The target is an acyl-CoA N-acyltransferase from Phaffomycetaceae.

Target sequence: MSSIELDDITVNNQHVLKVINTNVLPTVYPEEFYKGSLNGFSKFAYYGEVPVGAIKAKLIVPQHHKVPTSVYIESLAVLEPYRHKGIGKKLVEYAIEQAKTSYVHELTLHVWVKQPEVKQWYERLGFEEKEVIPGYYSQQKLDQPDAILMSLKV

Starting minibinder sequence: MSILKYLQVMAGNNKYRIGGKLAKDVTEEEAIAEIKRFLKARGRDAPERVEAAVNMVRLLVKNRPLLQ

In silico complex, binder last:
């Protein structure tokens, strides 16, 4: 009986994040997105010794602030055969614990407007819709590039 | 060598050889056969582990051009 374990994304395995995201997510992220994945907020979820999901997240320090105000979830993906097993929830719970450890009380993310099932999934975790952002995914070349900003207070 | 590192080699490392071929040049079927051999040799070939590793090999080989 294998448990799901989280472990770091490093320079030696960061391209696996790109593979997972490319095969799960509707957007195409630029190369600089992946070069920034070398921090402790980003994790793979391993089934046995094989990565089957990943979260990439970062602290947000707004202009003119000296401390972080939120955690932003940049991407969250679980390979299709491993969905509905609580892996996505475990990855989000990791980000929540990192927010608490960093003394920030909000997590935010964007969801593509054409994926209401993803929005509903985050709502079941306690996230609330805050606003629609026109053109958010324009650089990722989605046909309808608007996003929904979602927020969770912790 | 860890399983994850070996999977990354199968994705297209141009310096590592598998059976006389550069890893980047092995076919998907050859890569699958090789990861199964690797797992069996290490006693890590329970069916669920093999299935996960094979699925990842397929994804890595499929995405080889995008990640090189």

No binding has been measured; every structure and outcome described here is a computed prediction.

## Leucine in place of Ile3

Ile3, in the binder's first helix, rests against the target's Glu49. With leucine in its place, the mutant is predicted to match the template, the best design so far, which at this point is the starting sequence. Leu3 keeps the contact, although the hydrogen bond from binder Asn55 to target Tyr82 disappears. Either isomer apparently covers the glutamate's short hydrocarbon stretch adequately. Ile3 stays.

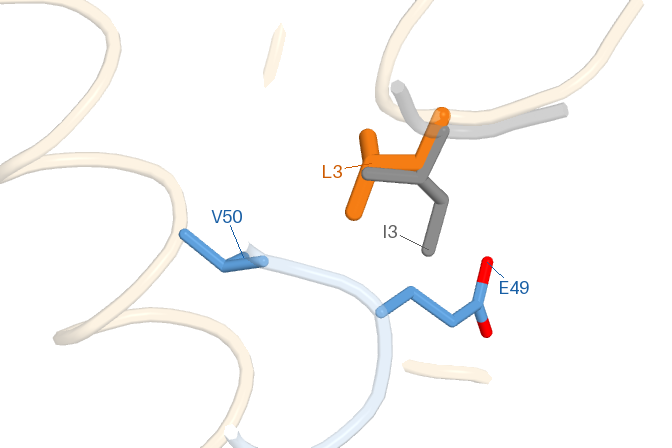
Leucine in place of Ile3 beside target Glu49 and Val50, with the old side chain gray, the new one orange and target residues blue. Throughout, dashed lines are the polar contacts of just the one model drawn; the description keeps to bonds found in a majority of the models.

## Serine in place of Asn63

Asn63, in the binder's third helix, lies against Val19 in a target helix. Serine here leaves predicted binding level with the template. Ser63 still reaches Val19, while elsewhere Gln8 loses target Val16 and Asn55 loses its hydrogen bond to target Tyr82. A smaller polar side chain seems to fit without adding anything, and the swap is set aside.

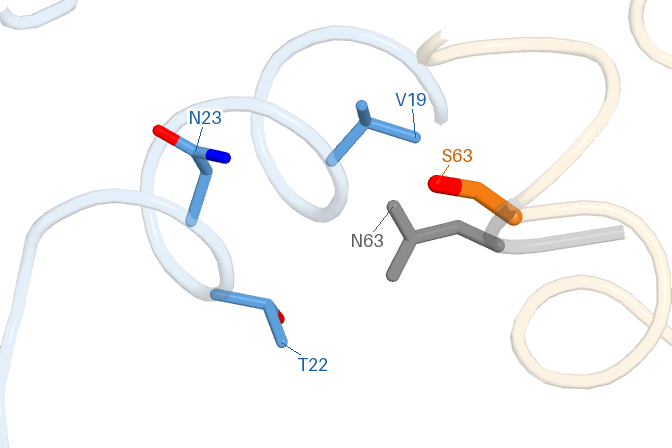
Serine in place of Asn63, with target Val19, Thr22 and Asn23.

## Valine in place of Leu7

Leu7, in the first helix, only grazes the target's Val50. With valine, computed binding comes out about equal to the template's. Val7 brushes target Val16 and Pro51 instead. Binder Leu4 and Gln8 lose those same partners, Pro51 and Val16 respectively, and the salt bridge from binder Arg49 to target Glu49 opens. The shorter side chain seems to shuffle contacts to no net advantage, and Leu7 remains.

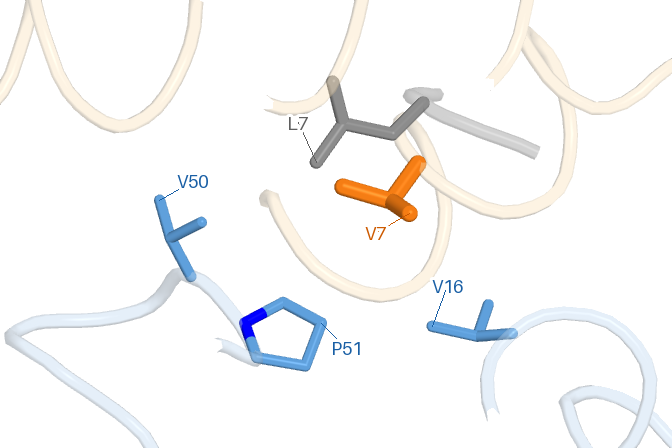
Valine in place of Leu7, with target Val16, Val50 and Pro51.

## Serine in place of Gln8

The binder's Gln8 forms a hydrogen bond with the backbone of target Asn12 and touches Asn13, His15 and Val16. With serine in its place, modelled engagement of the target is comparable to the template's. Ser8 contacts only His15, to which it hydrogen-bonds, and the link from binder Asn55 to Tyr82 is lost. The new bond may offset the shorter reach, or this position may simply contribute little. The template is unchanged.

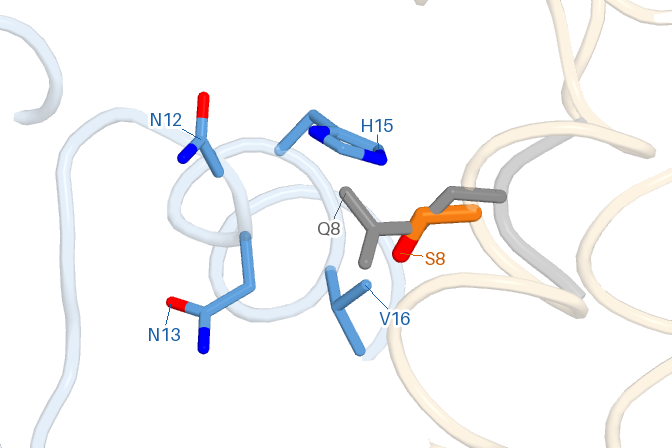
Serine in place of Gln8, with target Asn12, Asn13, His15 and Val16.

## Arginine in place of Leu59

Leu59, in the third helix, nestles among the target's Val19, Asn23 and Leu79. With arginine there, the binder's predicted hold loosens sharply. The mutant has no reliable placement on the target, so its contacts cannot be read. A long, charged side chain is probably a poor occupant for this largely nonpolar site, where it would shed water with no opposite charge to compensate. Leu59 is retained.

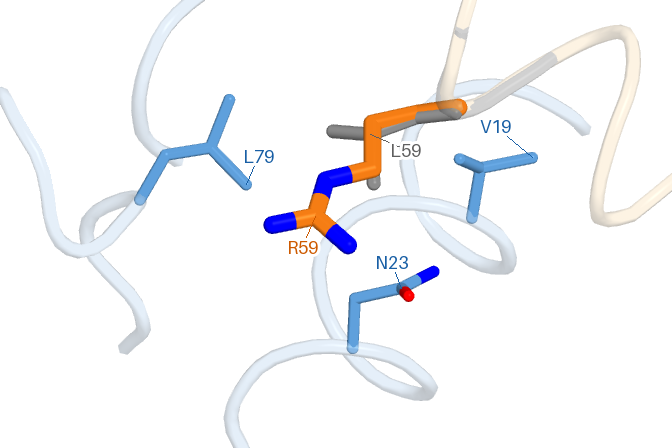
Arginine in place of Leu59, with the mutant overlaid on the template's pose beside target Val19, Asn23 and Leu79.

## Phenylalanine in place of Leu59

The same leucine, lodged between target Val19, Asn23 and Leu79, now gives way to an aromatic ring. With phenylalanine in place, the binder is expected to underperform the template, though less severely than with arginine. Again the bound arrangement is uncertain. Hydrophobicity alone appears insufficient: a broad, rigid ring may not fit a space that suits leucine's branched tip. The swap is dropped.

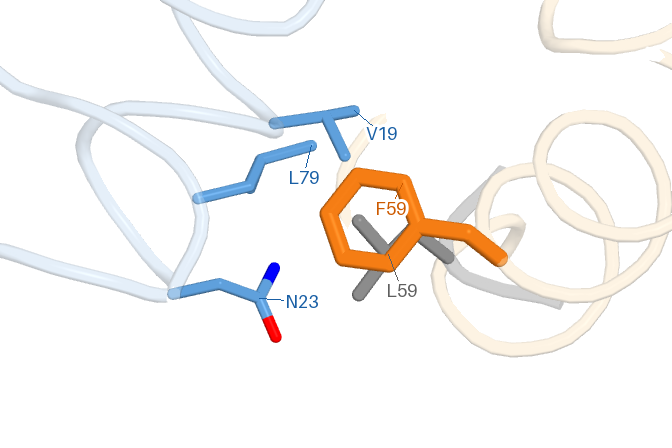
Phenylalanine in place of Leu59, with target Val19, Asn23 and Leu79.

## Isoleucine in place of Met56

Met56, in the third helix, lies across Val50 and Pro51 of a target strand. Isoleucine here takes predicted binding below the template's. Ile56 keeps Val50 but misses Pro51; binder Ala52 picks up target Tyr82, and Gln8 loses Val16. Methionine's long, flexible chain probably spans this nonpolar surface in a way that a shorter residue, branched near the backbone, cannot. Met56 stays.

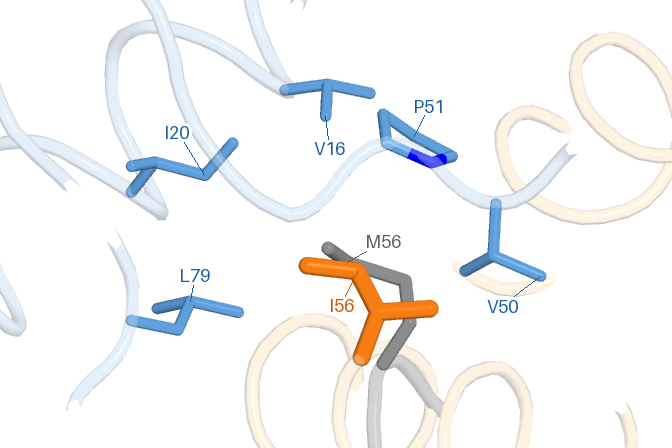
Isoleucine in place of Met56, with target Val16, Ile20, Val50, Pro51 and Leu79.

## Histidine in place of Ala53

Ala53, also in the third helix, makes only glancing contact with target Val50. With histidine, computed binding comes out weaker than for the template. His53 does settle against Val50, and binder Glu48 gains a hydrogen bond to target Tyr47, but Gln8 parts from Asn13 and Val16. The larger, polar side chain may nudge the binder out of position, so that added local contact costs contact elsewhere. Alanine is kept.

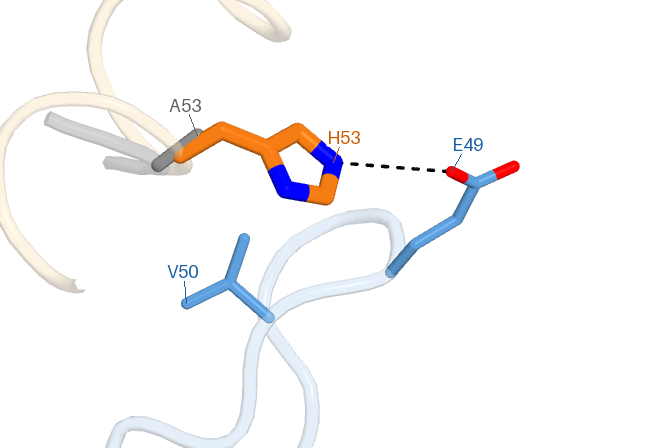
Histidine in place of Ala53, with target Glu49 and Val50.

## Valine in place of Leu66

Near the binder's C terminus, Leu66 leans on target Thr22 and makes a backbone hydrogen bond with Lys18. With valine in its place, modelled engagement is reduced relative to the template. Val66 has no lasting contact with the target, its neighbor Leu67 leaves Val19, and Gln8 leaves Val16. Valine is shorter and less at home in a helix, and either property could let this end of the binder drift away. The template keeps Leu66.

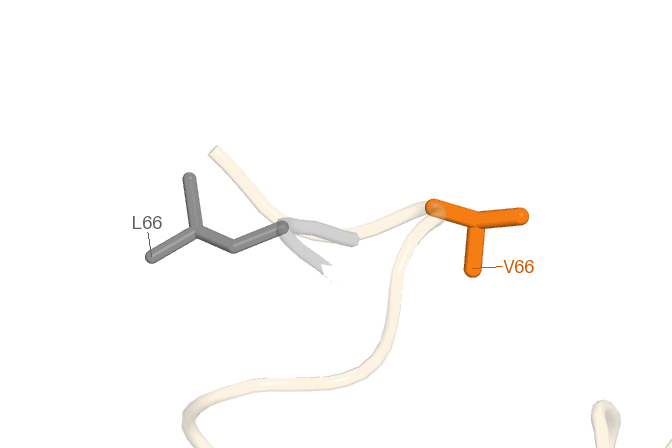
Valine in place of Leu66, with the template overlaid on the mutant's pose and no target residue near enough to draw.

## Isoleucine in place of Leu7

Leu7 sits at the margin of the interface, just brushing target Val50. With isoleucine there, the binder's predicted hold tightens. Ile7 touches Val50 just as lightly, while binder Gln8 loses His15 and Ala52 loses Val50, so the contacts do not explain the gain. Since valine brings no benefit, branching near the backbone may help the helix sit well only when leucine's volume is preserved. This mutant becomes the template.

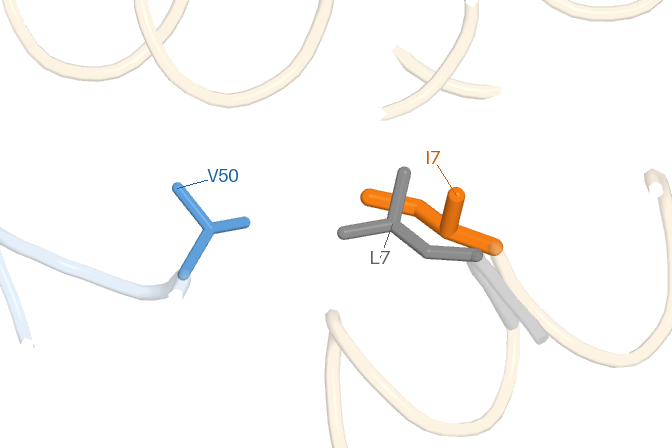
Isoleucine in place of Leu7, with target Val50.

## Methionine in place of Gln8

In the new template, Gln8 hydrogen-bonds to the backbone of target Asn12 and lies against Asn13 and Val16. With methionine in place, the binder is predicted to perform on a par with the template. Met8 preserves the contacts with Asn13 and Val16 but gives up the hydrogen bond. Together with the serine result, this suggests that the bond to Asn12 is dispensable. Gln8 remains.

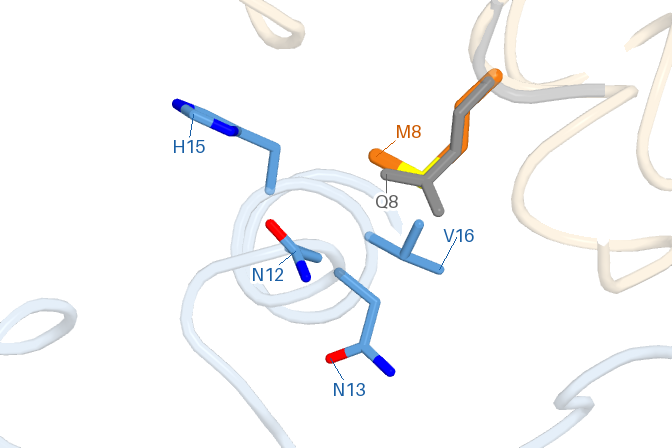
Methionine in place of Gln8, with target Asn12, Asn13, His15 and Val16.

## Valine in place of Ala11

Ala11, in the first helix, has no persistent contact with the target. Valine here raises predicted binding above the template's. Val11 also stays clear of the target. Elsewhere, binder Leu66 gains contact with Lys18, while Glu48 loses Tyr47 and Leu67 loses His15. The effect is presumably indirect, perhaps because extra nonpolar bulk steadies the binder's own fold. Val11 joins Ile7 in the template.

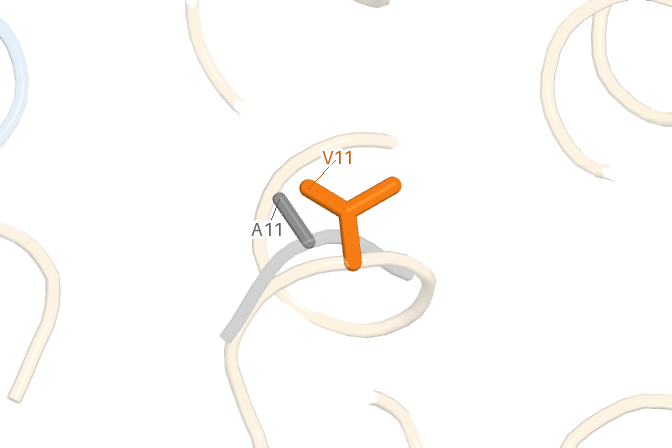
Valine in place of Ala11, with no target residue close enough to be shown.

## Glutamine in place of Asn63

In this template, Asn63 touches target Val19 and also hydrogen-bonds to Asn23. With glutamine, computed binding comes out far weaker than for the template. Gln63 trades the Asn23 bond for one to the backbone of Val19 and lies against Val19 and Thr22. Binder Leu66 loses Lys18, Val19 and Thr22, although Gln8 gains a hydrogen bond to His15. Given that serine is tolerated in the starting design, length is the likely problem: the extra methylene seems to carry the amide into space Leu66 needs. Asn63 stays.

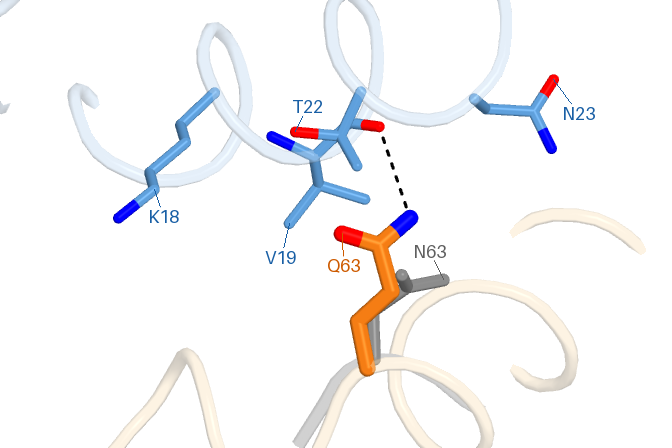
Glutamine in place of Asn63, with target Lys18, Val19, Thr22 and Asn23.

## Aspartate in place of Leu59

Leu59 still sits among the target's Val19, Asn23 and Leu79. With aspartate in its place, modelled engagement falls far below the template's, and no dependable bound structure emerges. Aspartate branches much as leucine does, but its carboxylate is costly to bury. With both charges faring worse than phenylalanine, the site appears to demand nonpolar character first and a matching shape second. The swap is discarded.

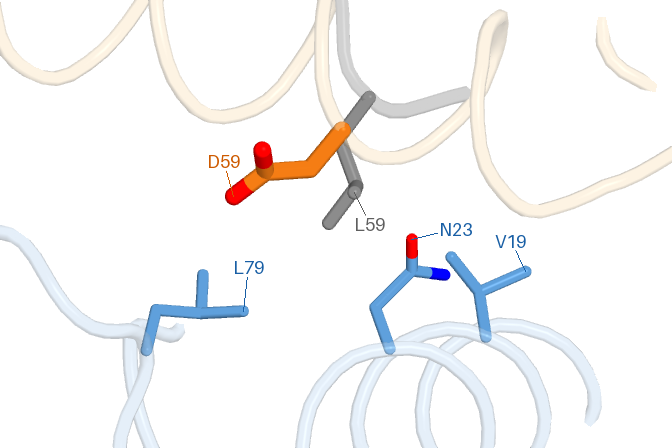
Aspartate in place of Leu59, with the mutant superimposed on the template's pose near target Val19, Asn23 and Leu79.

## Aspartate in place of Ala53

The methyl group of binder Ala53 just reaches target Val50. With aspartate there, the predicted hold slackens greatly. Asp53 presses against Val50, while Leu59 and Leu66 both lose target Val19, and Gln8 loses Val16. As with histidine, a larger polar group seems to unseat distant contacts. A negative charge against valine, and close to target Glu49, may add to the penalty. Ala53 is retained.

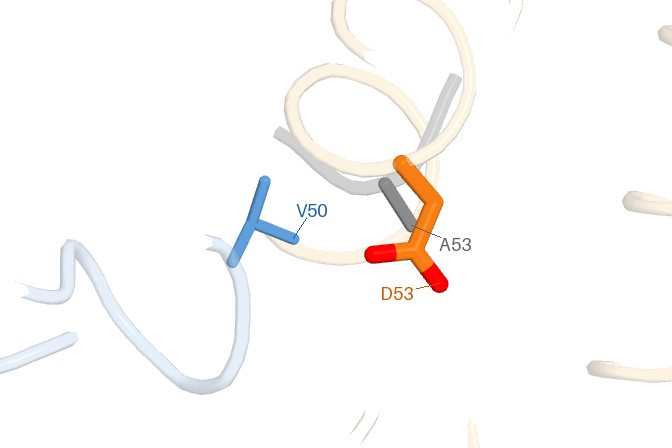
Aspartate in place of Ala53, with target Val50.

## Glutamate in place of Lys5

Lys5, in the first helix, skims the target's Asn12. With glutamate in place, the binder is expected to match the template. Glu5 is equally peripheral, and binder Glu48 regains contact with target Tyr47. Indifference to a charge reversal suggests a side chain that faces mostly solvent. Lys5 stays.

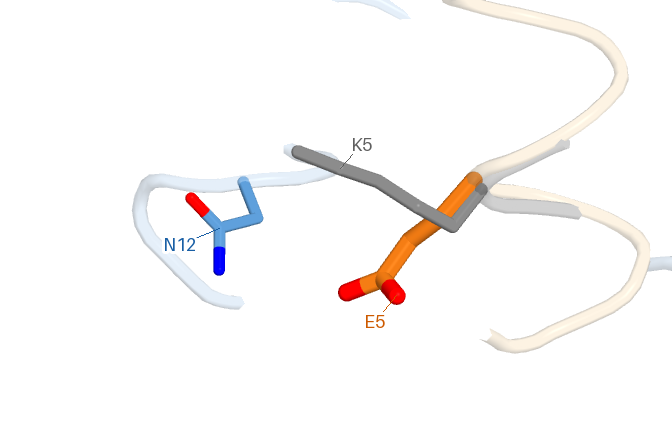
Glutamate in place of Lys5, with target Asn12.

## What the target asks of a binder

The best design carries isoleucine in place of Leu7 and valine in place of Ala11. It is predicted to bind far better than the starting design, with a confidently modelled interface.

Final minibinder sequence: MSILKYIQVMVGNNKYRIGGKLAKDVTEEEAIAEIKRFLKARGRDAPERVEAAVNMVRLLVKNRPLLQ

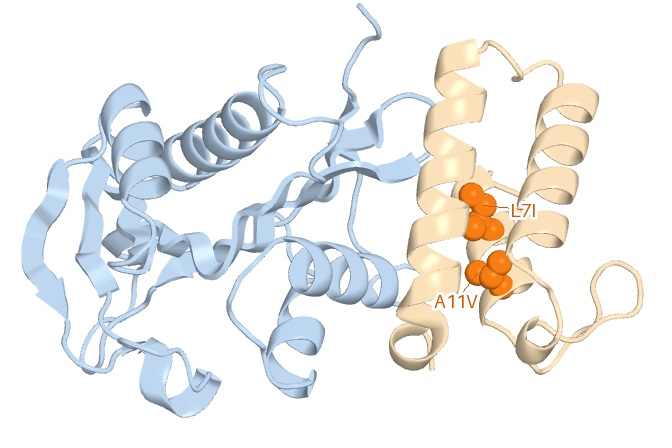
The final complex, with the target pale blue, the binder pale orange and the side chains that differ from the start as orange spheres.

The predictions favor a nonpolar core supplied mainly by the binder's third helix. Leucine suits position 59, among target Val19, Asn23 and Leu79. A long, flexible methionine suits position 56, across Val16, Val50 and Pro51, and leucine at 66 reaches Lys18, Val19 and Thr22. Position 63 prefers a short side chain, with asparagine able to hydrogen-bond to Asn23, and position 53 is best left as alanine.

Binder Leu4 and Leu60 extend the nonpolar surface, Arg44 and Arg49 pair with target Glu49, and Asn55 bonds to Tyr82, though none of these is varied directly. Positions 3, 5 and 8 tolerate the swaps tried. The predicted gains come from Ile7 and Val11, branched nonpolar residues that hardly meet the target and may instead support the binder's shape.

The predictions argue against charge or an aromatic ring at 59, larger polar groups at 53, glutamine's extra length at 63, and shorter residues branched near the backbone at 56 and 66.